Minibinder variants against a DPANN metal-sulfur cluster assembly factor

This site on the metal-sulfur cluster assembly factor from the DPANN group poses a mixed chemical problem. An acidic loop and a basic side chain border a patch of leucines, tryptophan and proline, so a binder has to cover nonpolar surface without stranding the nearby charges. All structures and outcomes here are computed predictions, not laboratory measurements.

Target sequence: MAIQKESAIEVLKKVNDPELNIDVWTLGLIYDININENNLNIKMTFTTPMCPYGPWLVEDIKKKLSEIKGVNSVNIEITFNPPWQPSEELRAMLGV

Starting binder, 64 residues: SPFDAALALLFLLRLARRNPREPLSEATLRRFFREFAREYGHDPDDERDFRFFARAVRRRLGRR

The predicted pose of the binder on its target:
């Protein structure tokens, strides 16, 4: 049973950053989604390196992605390279 | 100017969210803006930029 990347994206669009109340996908926090033998490997960042909710957010993402049918494991790599920057979509949504 | 309006707004919204019971007075918003300015190397006394983001923060968080 093959896991679709689109299914992971749909889940990520429902996970909000707890301080900004904007989903991690729209914020541009997800840098890469790699699926290998039903193991999800996520590369992501935070809007600031000193994110006190970071561990909670990572666990929430793992929990929700693990609920996708067929998912064997979810592995999350946190990186700040490149440094996070707001996307044009996010800037438009903020009105700036 | 290297001022990133979106980054500034998100930084200020984060501070406001961390202080949910504190009224968003001008003094409070100036304190938040000065924290941003110090962190990102901007002029903490830039009145035009401060006014822009004070309005934007209140618009997004209501009139607390």
């Amino acid at each position: 049973m093959a896991i679709q990347k689109e299914s992971a994206i749909e889940v990520l669009k429902k996970v909000n950053d707890p301080e900004l109340n904007i989903d991690v996908w729209t914020l541009g926090l997800i840098y890469d989604i790699n699926i290998n033998e039903n193991n999800l490997n996520i590369k992501m960042t935070f809007t600031t390196p000193m994110c006190p909710y970071g561990p909670w957010l990572v666990e929430d993402i793992k929990k929700k992605l693990s609920e996708i049918k067929g998912v064997n494991s979810v592995n999350i790599e946190i990186t700040f390279n490149p440094p996070w920057q707001p996307s044009e979509e996010l800037r438009a949504m903020l009105g700036v | 100017s290297p001022f990133d309006a979106a980054l500034a707004l998100l930084f200020l919204l984060r501070l406001a969210r961390r202080n949910p019971r504190e009224p968003l007075s001008e003094a409070t918003l100036r304190r938040f803006f000065r924290e941003f300015a110090r962190e990102y190397g901007h002029d903490p006394d830039d009145e035009r930029d401060f006014r822009f983001f004070a309005r934007a923060v209140r618009r997004r968080l209501g009139r607390r």

The starting binder is the first working design. From its helix 1, A5, A6, L9 and L10 cover the nonpolar patch, while R14 and R18 form salt bridges with target E19. Binder D4, in a loop, pairs with target R91. From binder helix 3, F52 and R60 rest against target V96 and L94, respectively.

1. With L7V+R18Q, binding is expected to stay level with the working design. In helix 1, binder L7 grazes target W84 and P86, and valine settles against P86. Binder Q18 trades the salt bridge with target E19 for a hydrogen bond and loses touch with target P52. Binder F52 and R60 also lose their packing. A neutral polar partner for E19 may suffice here, though the changes could offset each other. Neither is kept.

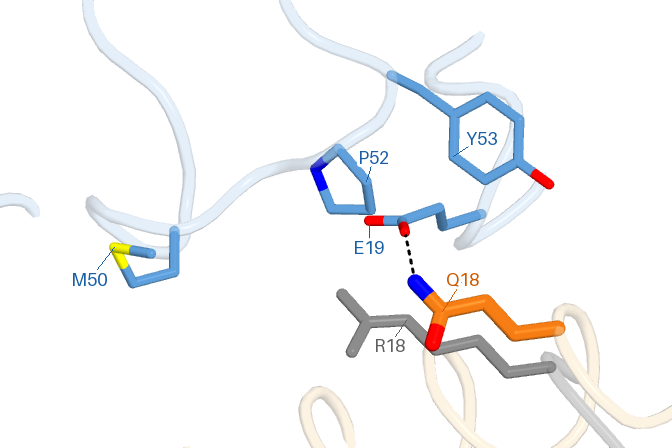
Binder R18Q, with the old side chain in gray, the new one in orange, and target E19, M50, P52 and Y53 in blue. These views use one predicted model apiece and draw its polar contacts as dashes; the description keeps to bonds found in a majority of the models.

2. A5S+R17E leaves a weaker predicted binder. Both positions lie in helix 1, where binder A5 meets target V96 and binder R17 brushes target E19 and N21. The variant cannot be placed reliably, so its contacts are unknown. A hydroxyl beside valine or a carboxylate near the acidic loop could be responsible.

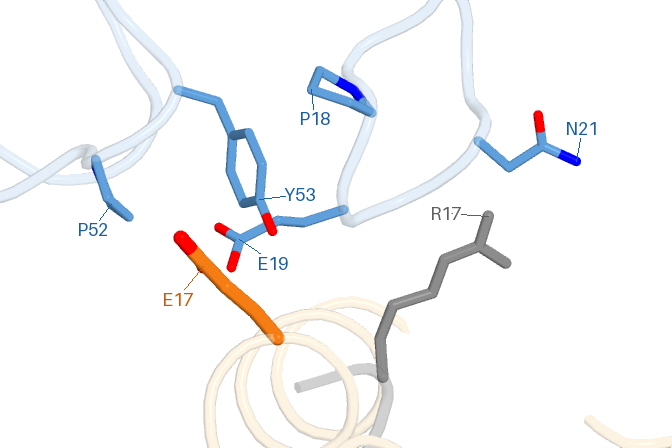
R17E laid onto the working design's pose, near target P18, E19 and N21.

3. For D4E+L13F, the prediction against the target is unfavorable, and no dependable binding mode emerges. Glutamate retains the charge that pairs binder D4 with target R91 but extends its reach. Phenylalanine adds bulk in helix 1, where binder L13 only skims target L20. Either could disturb the fit.

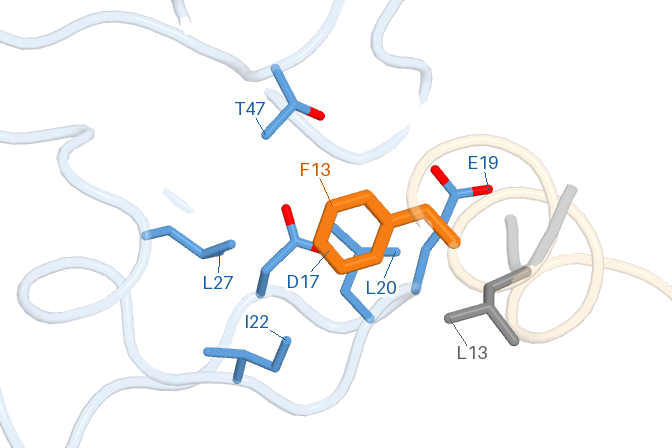
L13F overlaid on the working design's pose, with target E19, L20 and I22.

4. With R17M alone, binding is expected to decrease. Binder R17 has only marginal contact with target E19 and N21, and methionine's placement is uncertain. A long side chain without a positive charge may sit poorly beside this polar loop, but the contacts do not establish a cause.

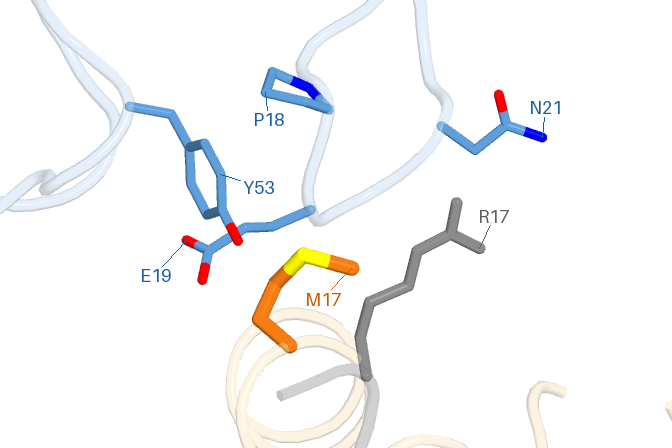
R17M set on the working design's pose, beside target P18, E19 and N21.

5. L10M+R17H yields a weaker binder in the prediction, with no trustworthy arrangement on the target. Binder L10 nestles among target L20, W84 and L94, a space that flexible methionine may fill less snugly. Histidine brings a mostly neutral ring to binder position 17, near target E19. Their effects cannot be separated.

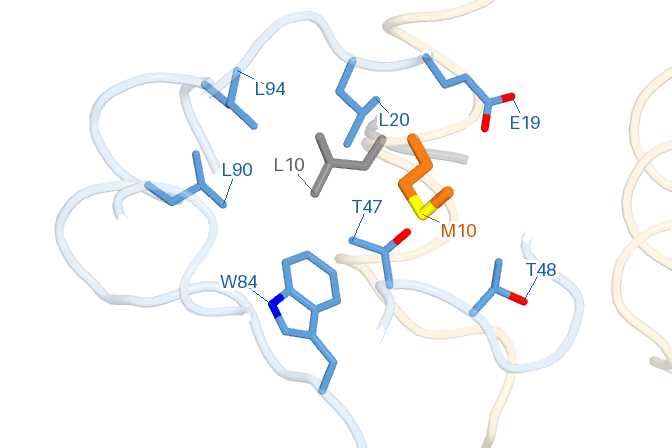
L10M among target L20, W84, L90 and L94.

6. The computed effect of R18L is unfavorable. Binder R18 lies against target P52 and pairs with target E19, while the variant's contacts are unresolved. Leucine offers neither arginine's charge nor the hydrogen bond that glutamine makes in trial 1, suggesting that this position needs a polar partner for E19.

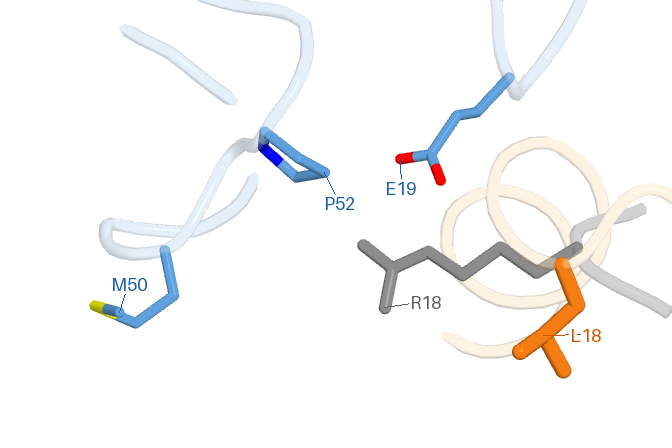
R18L laid onto the working design's pose, near target E19, M50 and P52.

7. With L10I, binding is expected to hold level. Binder I10 keeps leucine's contacts with target L20, W84 and L94 and also reaches target L90, while binder R14 loses its salt bridge with target E19. The nonpolar patch appears to accept either isomer. The working design retains leucine.

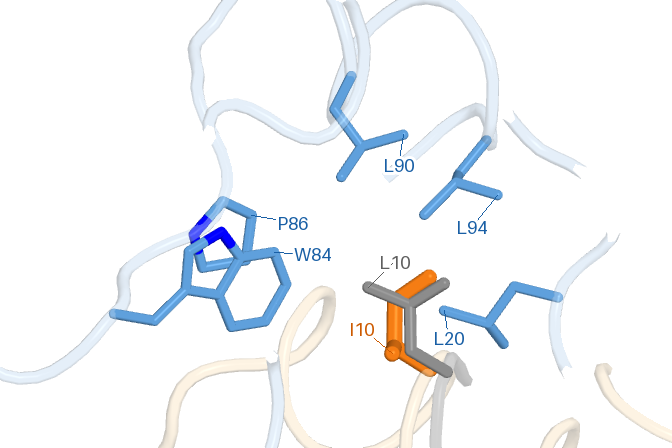
L10I with target L20, W84, P86, L90 and L94.

8. A6L+R60G makes a weaker predicted binder, whose position on the target is uncertain. Binder A6 sits against target P86 and R91, where leucine may be too large. Glycine removes the binder R60 side chain from target L94 and could loosen helix 3. Neither change can be singled out here.

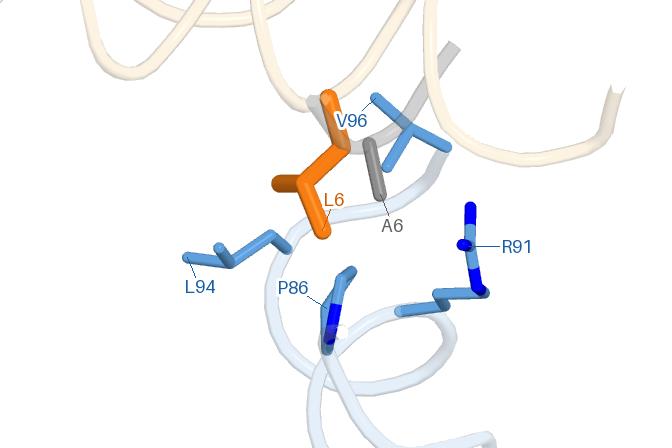
A6L beside target P86, R91, L94 and V96.

9. L13E is modelled as unfavorable. Binder L13 lightly touches target L20, and the variant gives no reliable contacts to compare. Glutamate would bring a negative charge beside both that leucine and the target's acidic loop, plausibly a poor match for each.

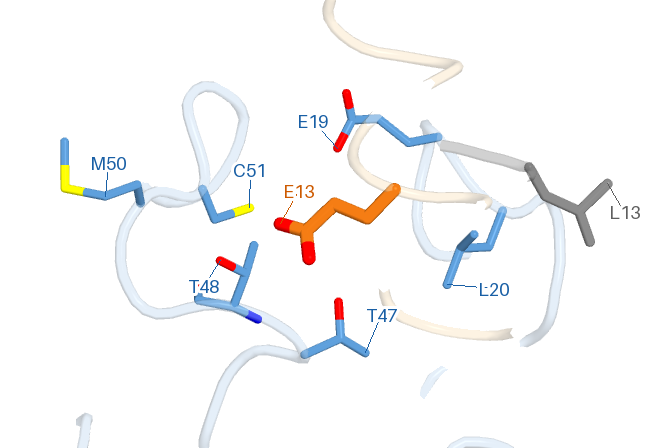
L13E overlaid on the working design's pose, near target E19, L20 and T47.

10. With R60S, binding is expected to fall below that of the working design. The long side chain of binder R60 reaches from helix 3 to target L94. The variant has no well-defined binding mode, but serine, like glycine in trial 8, probably lacks the length to engage the target from here.

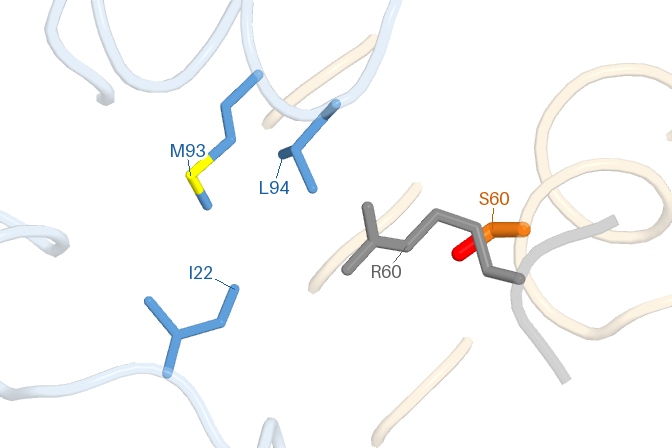
R60S with target I22, M93 and L94.

11. A5K+R18P is predicted to leave the binder weaker, and the complex is poorly defined. Lysine puts bulk and charge where binder A5 meets target V96. Proline removes binder R18's salt bridge with target E19 and may distort helix 1. Either could account for the loss.

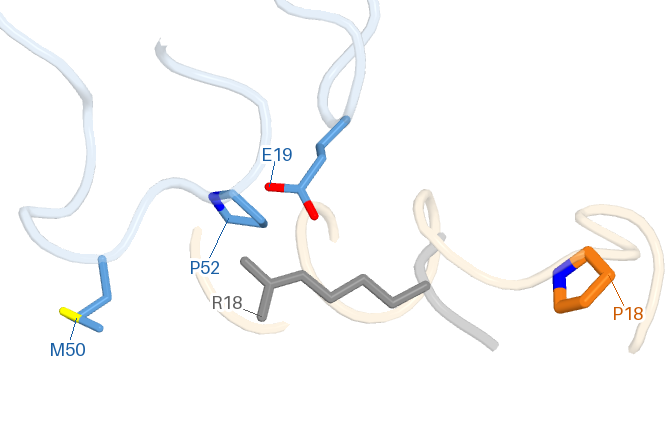
R18P set on the working design's pose, beside target E19, M50 and P52.

12. For D4K, the prediction is unfavorable. Charge reversal removes the acid that pairs this binder loop position with target R91. Repulsion between lysine and arginine is a reasonable explanation, although the variant cannot be positioned with confidence.

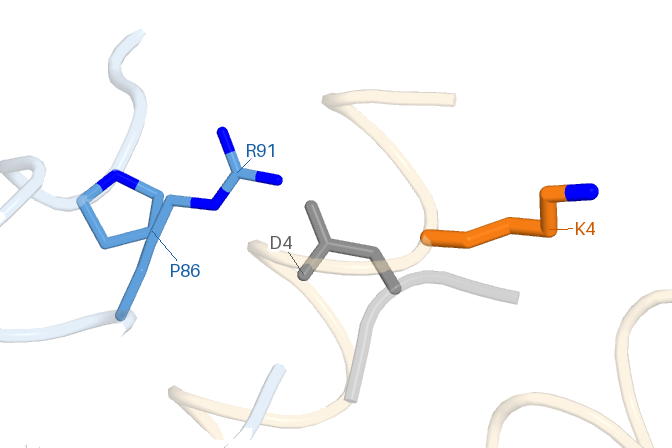
D4K near target P86 and R91.

13. With D4W, binding is expected to decrease. Tryptophan cannot replace binder D4's salt bridge with target R91, and no credible new contacts emerge. Since a neutral residue also fares poorly, losing the acid may matter even without repulsion.

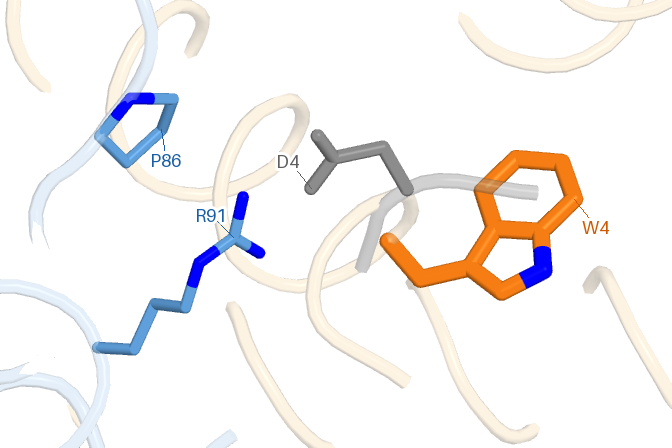
D4W laid onto the working design's pose, with target P86 and R91.

14. D4W+F53N gives a weaker computed binder, again without a settled placement. The salt bridge to target R91 is unavailable, and polar asparagine replaces binder F53, a helix 3 residue that grazes target V96. Because D4W is unfavorable alone, this says little about F53N. The working design is still the starting sequence.

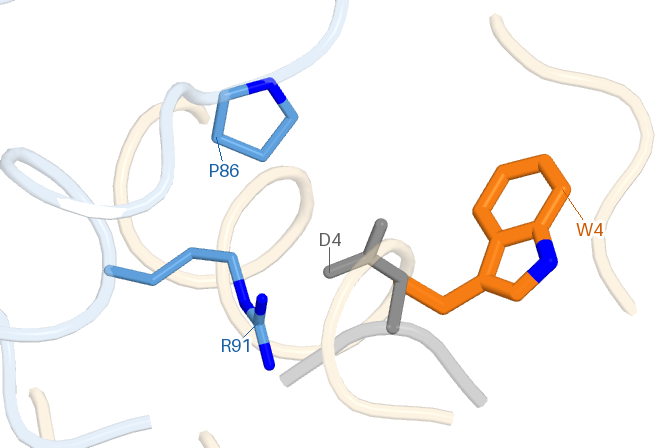
D4W beside target P86 and R91.

15. L7I+R17A is predicted to be strongly favorable. Glancing contacts become steady ones, with binder I7 against target P86 and binder A17 against target E19. Binder R14 gains a salt bridge with target D17 and shifts its packing from target E19 to L20, while binder R60 reaches target I22. Binder A6 and R18 lose contact with target R91 and P52, respectively. Small, helix-favoring alanine may permit a closer approach than glutamate, methionine or histidine, but the credit belongs to the pair. Both changes enter the working design.

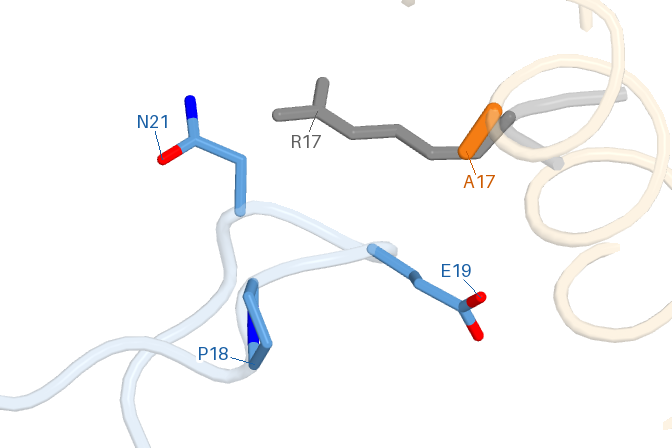
R17A with target P18, E19 and N21.

16. Once F53V is added, binding is expected to increase relative to the new working design. Neither side chain at binder position 53 touches the target steadily, yet binder A6 regains target R91 and binder R60 now rests on target L94. The effect seems indirect, perhaps through a smaller nonpolar residue altering how helix 3 sits. The change is kept.

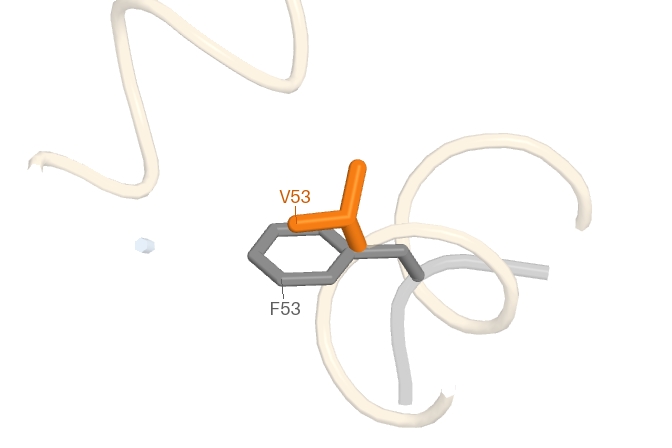
F53V, with no target residue close enough to be drawn.

17. I7W+L10V leaves a far weaker predicted binder, with no reliable bound structure. Tryptophan may crowd the spot where binder I7 meets target P86. At binder position 10, valine is shorter than leucine or isoleucine and may underfill the space among target L20, W84 and L94. The effects are not separated, and neither change is kept.

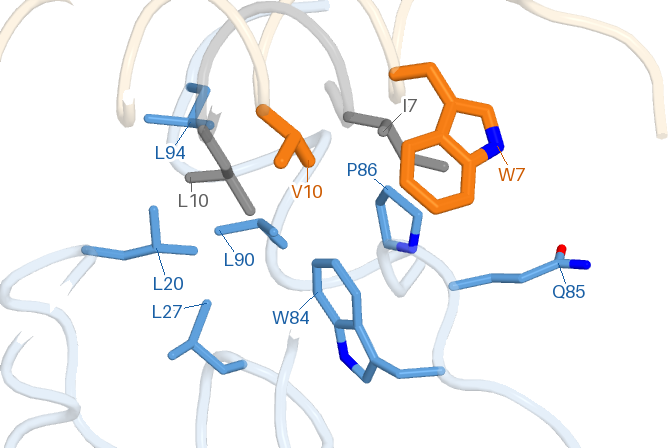
I7W and L10V among target L20, W84, P86 and L94.

18. The modelled effect of L13Y+Y40H is strongly unfavorable. Binder L13 skims target E19 and L20, and binder Y40, in helix 2, just reaches target T48. The variant's contacts are uncertain. An aromatic ring at position 13 may be too bulky, as is possible in trial 3, but such light contacts do not explain so large a loss. The working design stands.

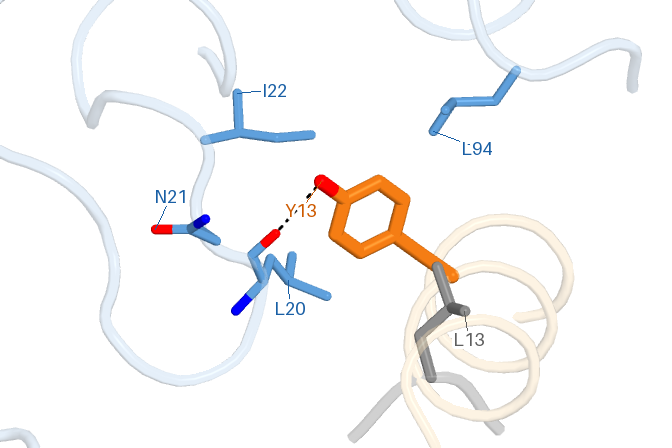
L13Y near target L20, N21, I22 and L94.

19. With L9V, binding is expected to increase. Valine preserves this helix 1 position's contact with target L94. Binder L13 now sits firmly against target L20, and binder R60 leaves target L94 and hydrogen-bonds to the backbone of target N21. The shorter side chain may let the binder settle toward the acidic loop. The change is carried forward.

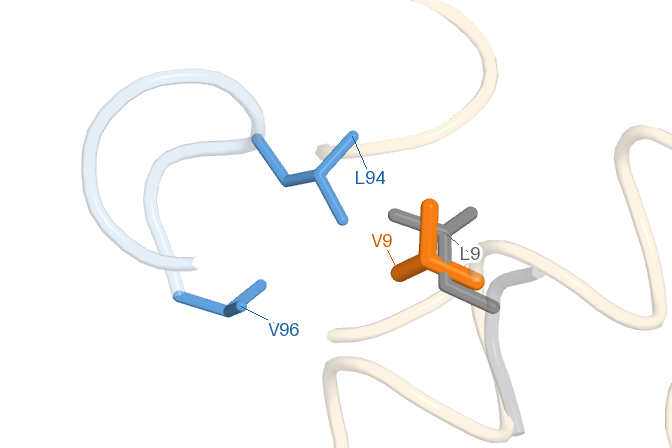
L9V beside target L94 and V96.

The best design of the series carries L7I+L9V+R17A+F53V. It is predicted to bind far better than the starting binder, with a confidently modelled interface.

Final sequence: SPFDAAIAVLFLLRLAARNPREPLSEATLRRFFREFAREYGHDPDDERDFRFVARAVRRRLGRR

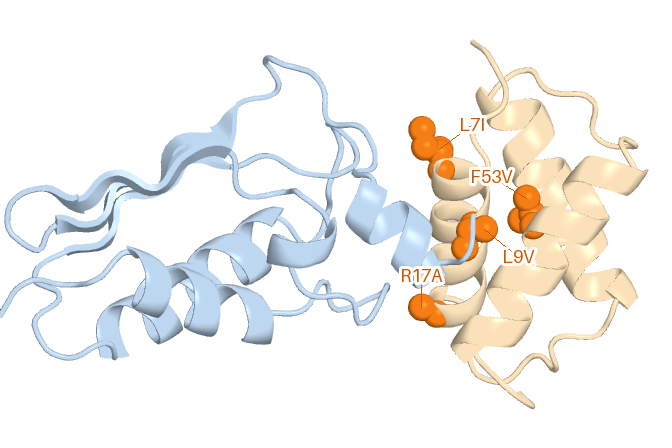
The whole final complex, with the target in pale blue, the binder in pale orange, and side chains that differ from the start as orange spheres.

The predictions favor a binder whose helix 1 presents a compact aliphatic face flanked by complementary charges. Leucine or isoleucine at binder position 10 covers target L20, W84 and L94, supported by binder I7 on target P86, binder V9 on target L94 and binder L13 on target L20. The best design has alanine at positions 5, 6 and 17, although the benefit of A17 is seen only together with I7.

At the edges, the predictions favor binder D4 opposite target R91, binder R14 opposite target D17 and E19, and arginine or possibly glutamine at binder position 18. Helix 3 contributes F52 against target V96 and the long R60 against target N21 and I22, with valine preferred to phenylalanine at binder position 53. The case for binder R14 and F52 rests on contacts alone. Single changes argue against lysine or tryptophan at binder position 4, glutamate at 13, methionine at 17, leucine at 18 and serine at 60. Paired changes suggest, less firmly, avoiding bulkier side chains at 5, 6, 7 and 13, valine at 10, and proline at 18.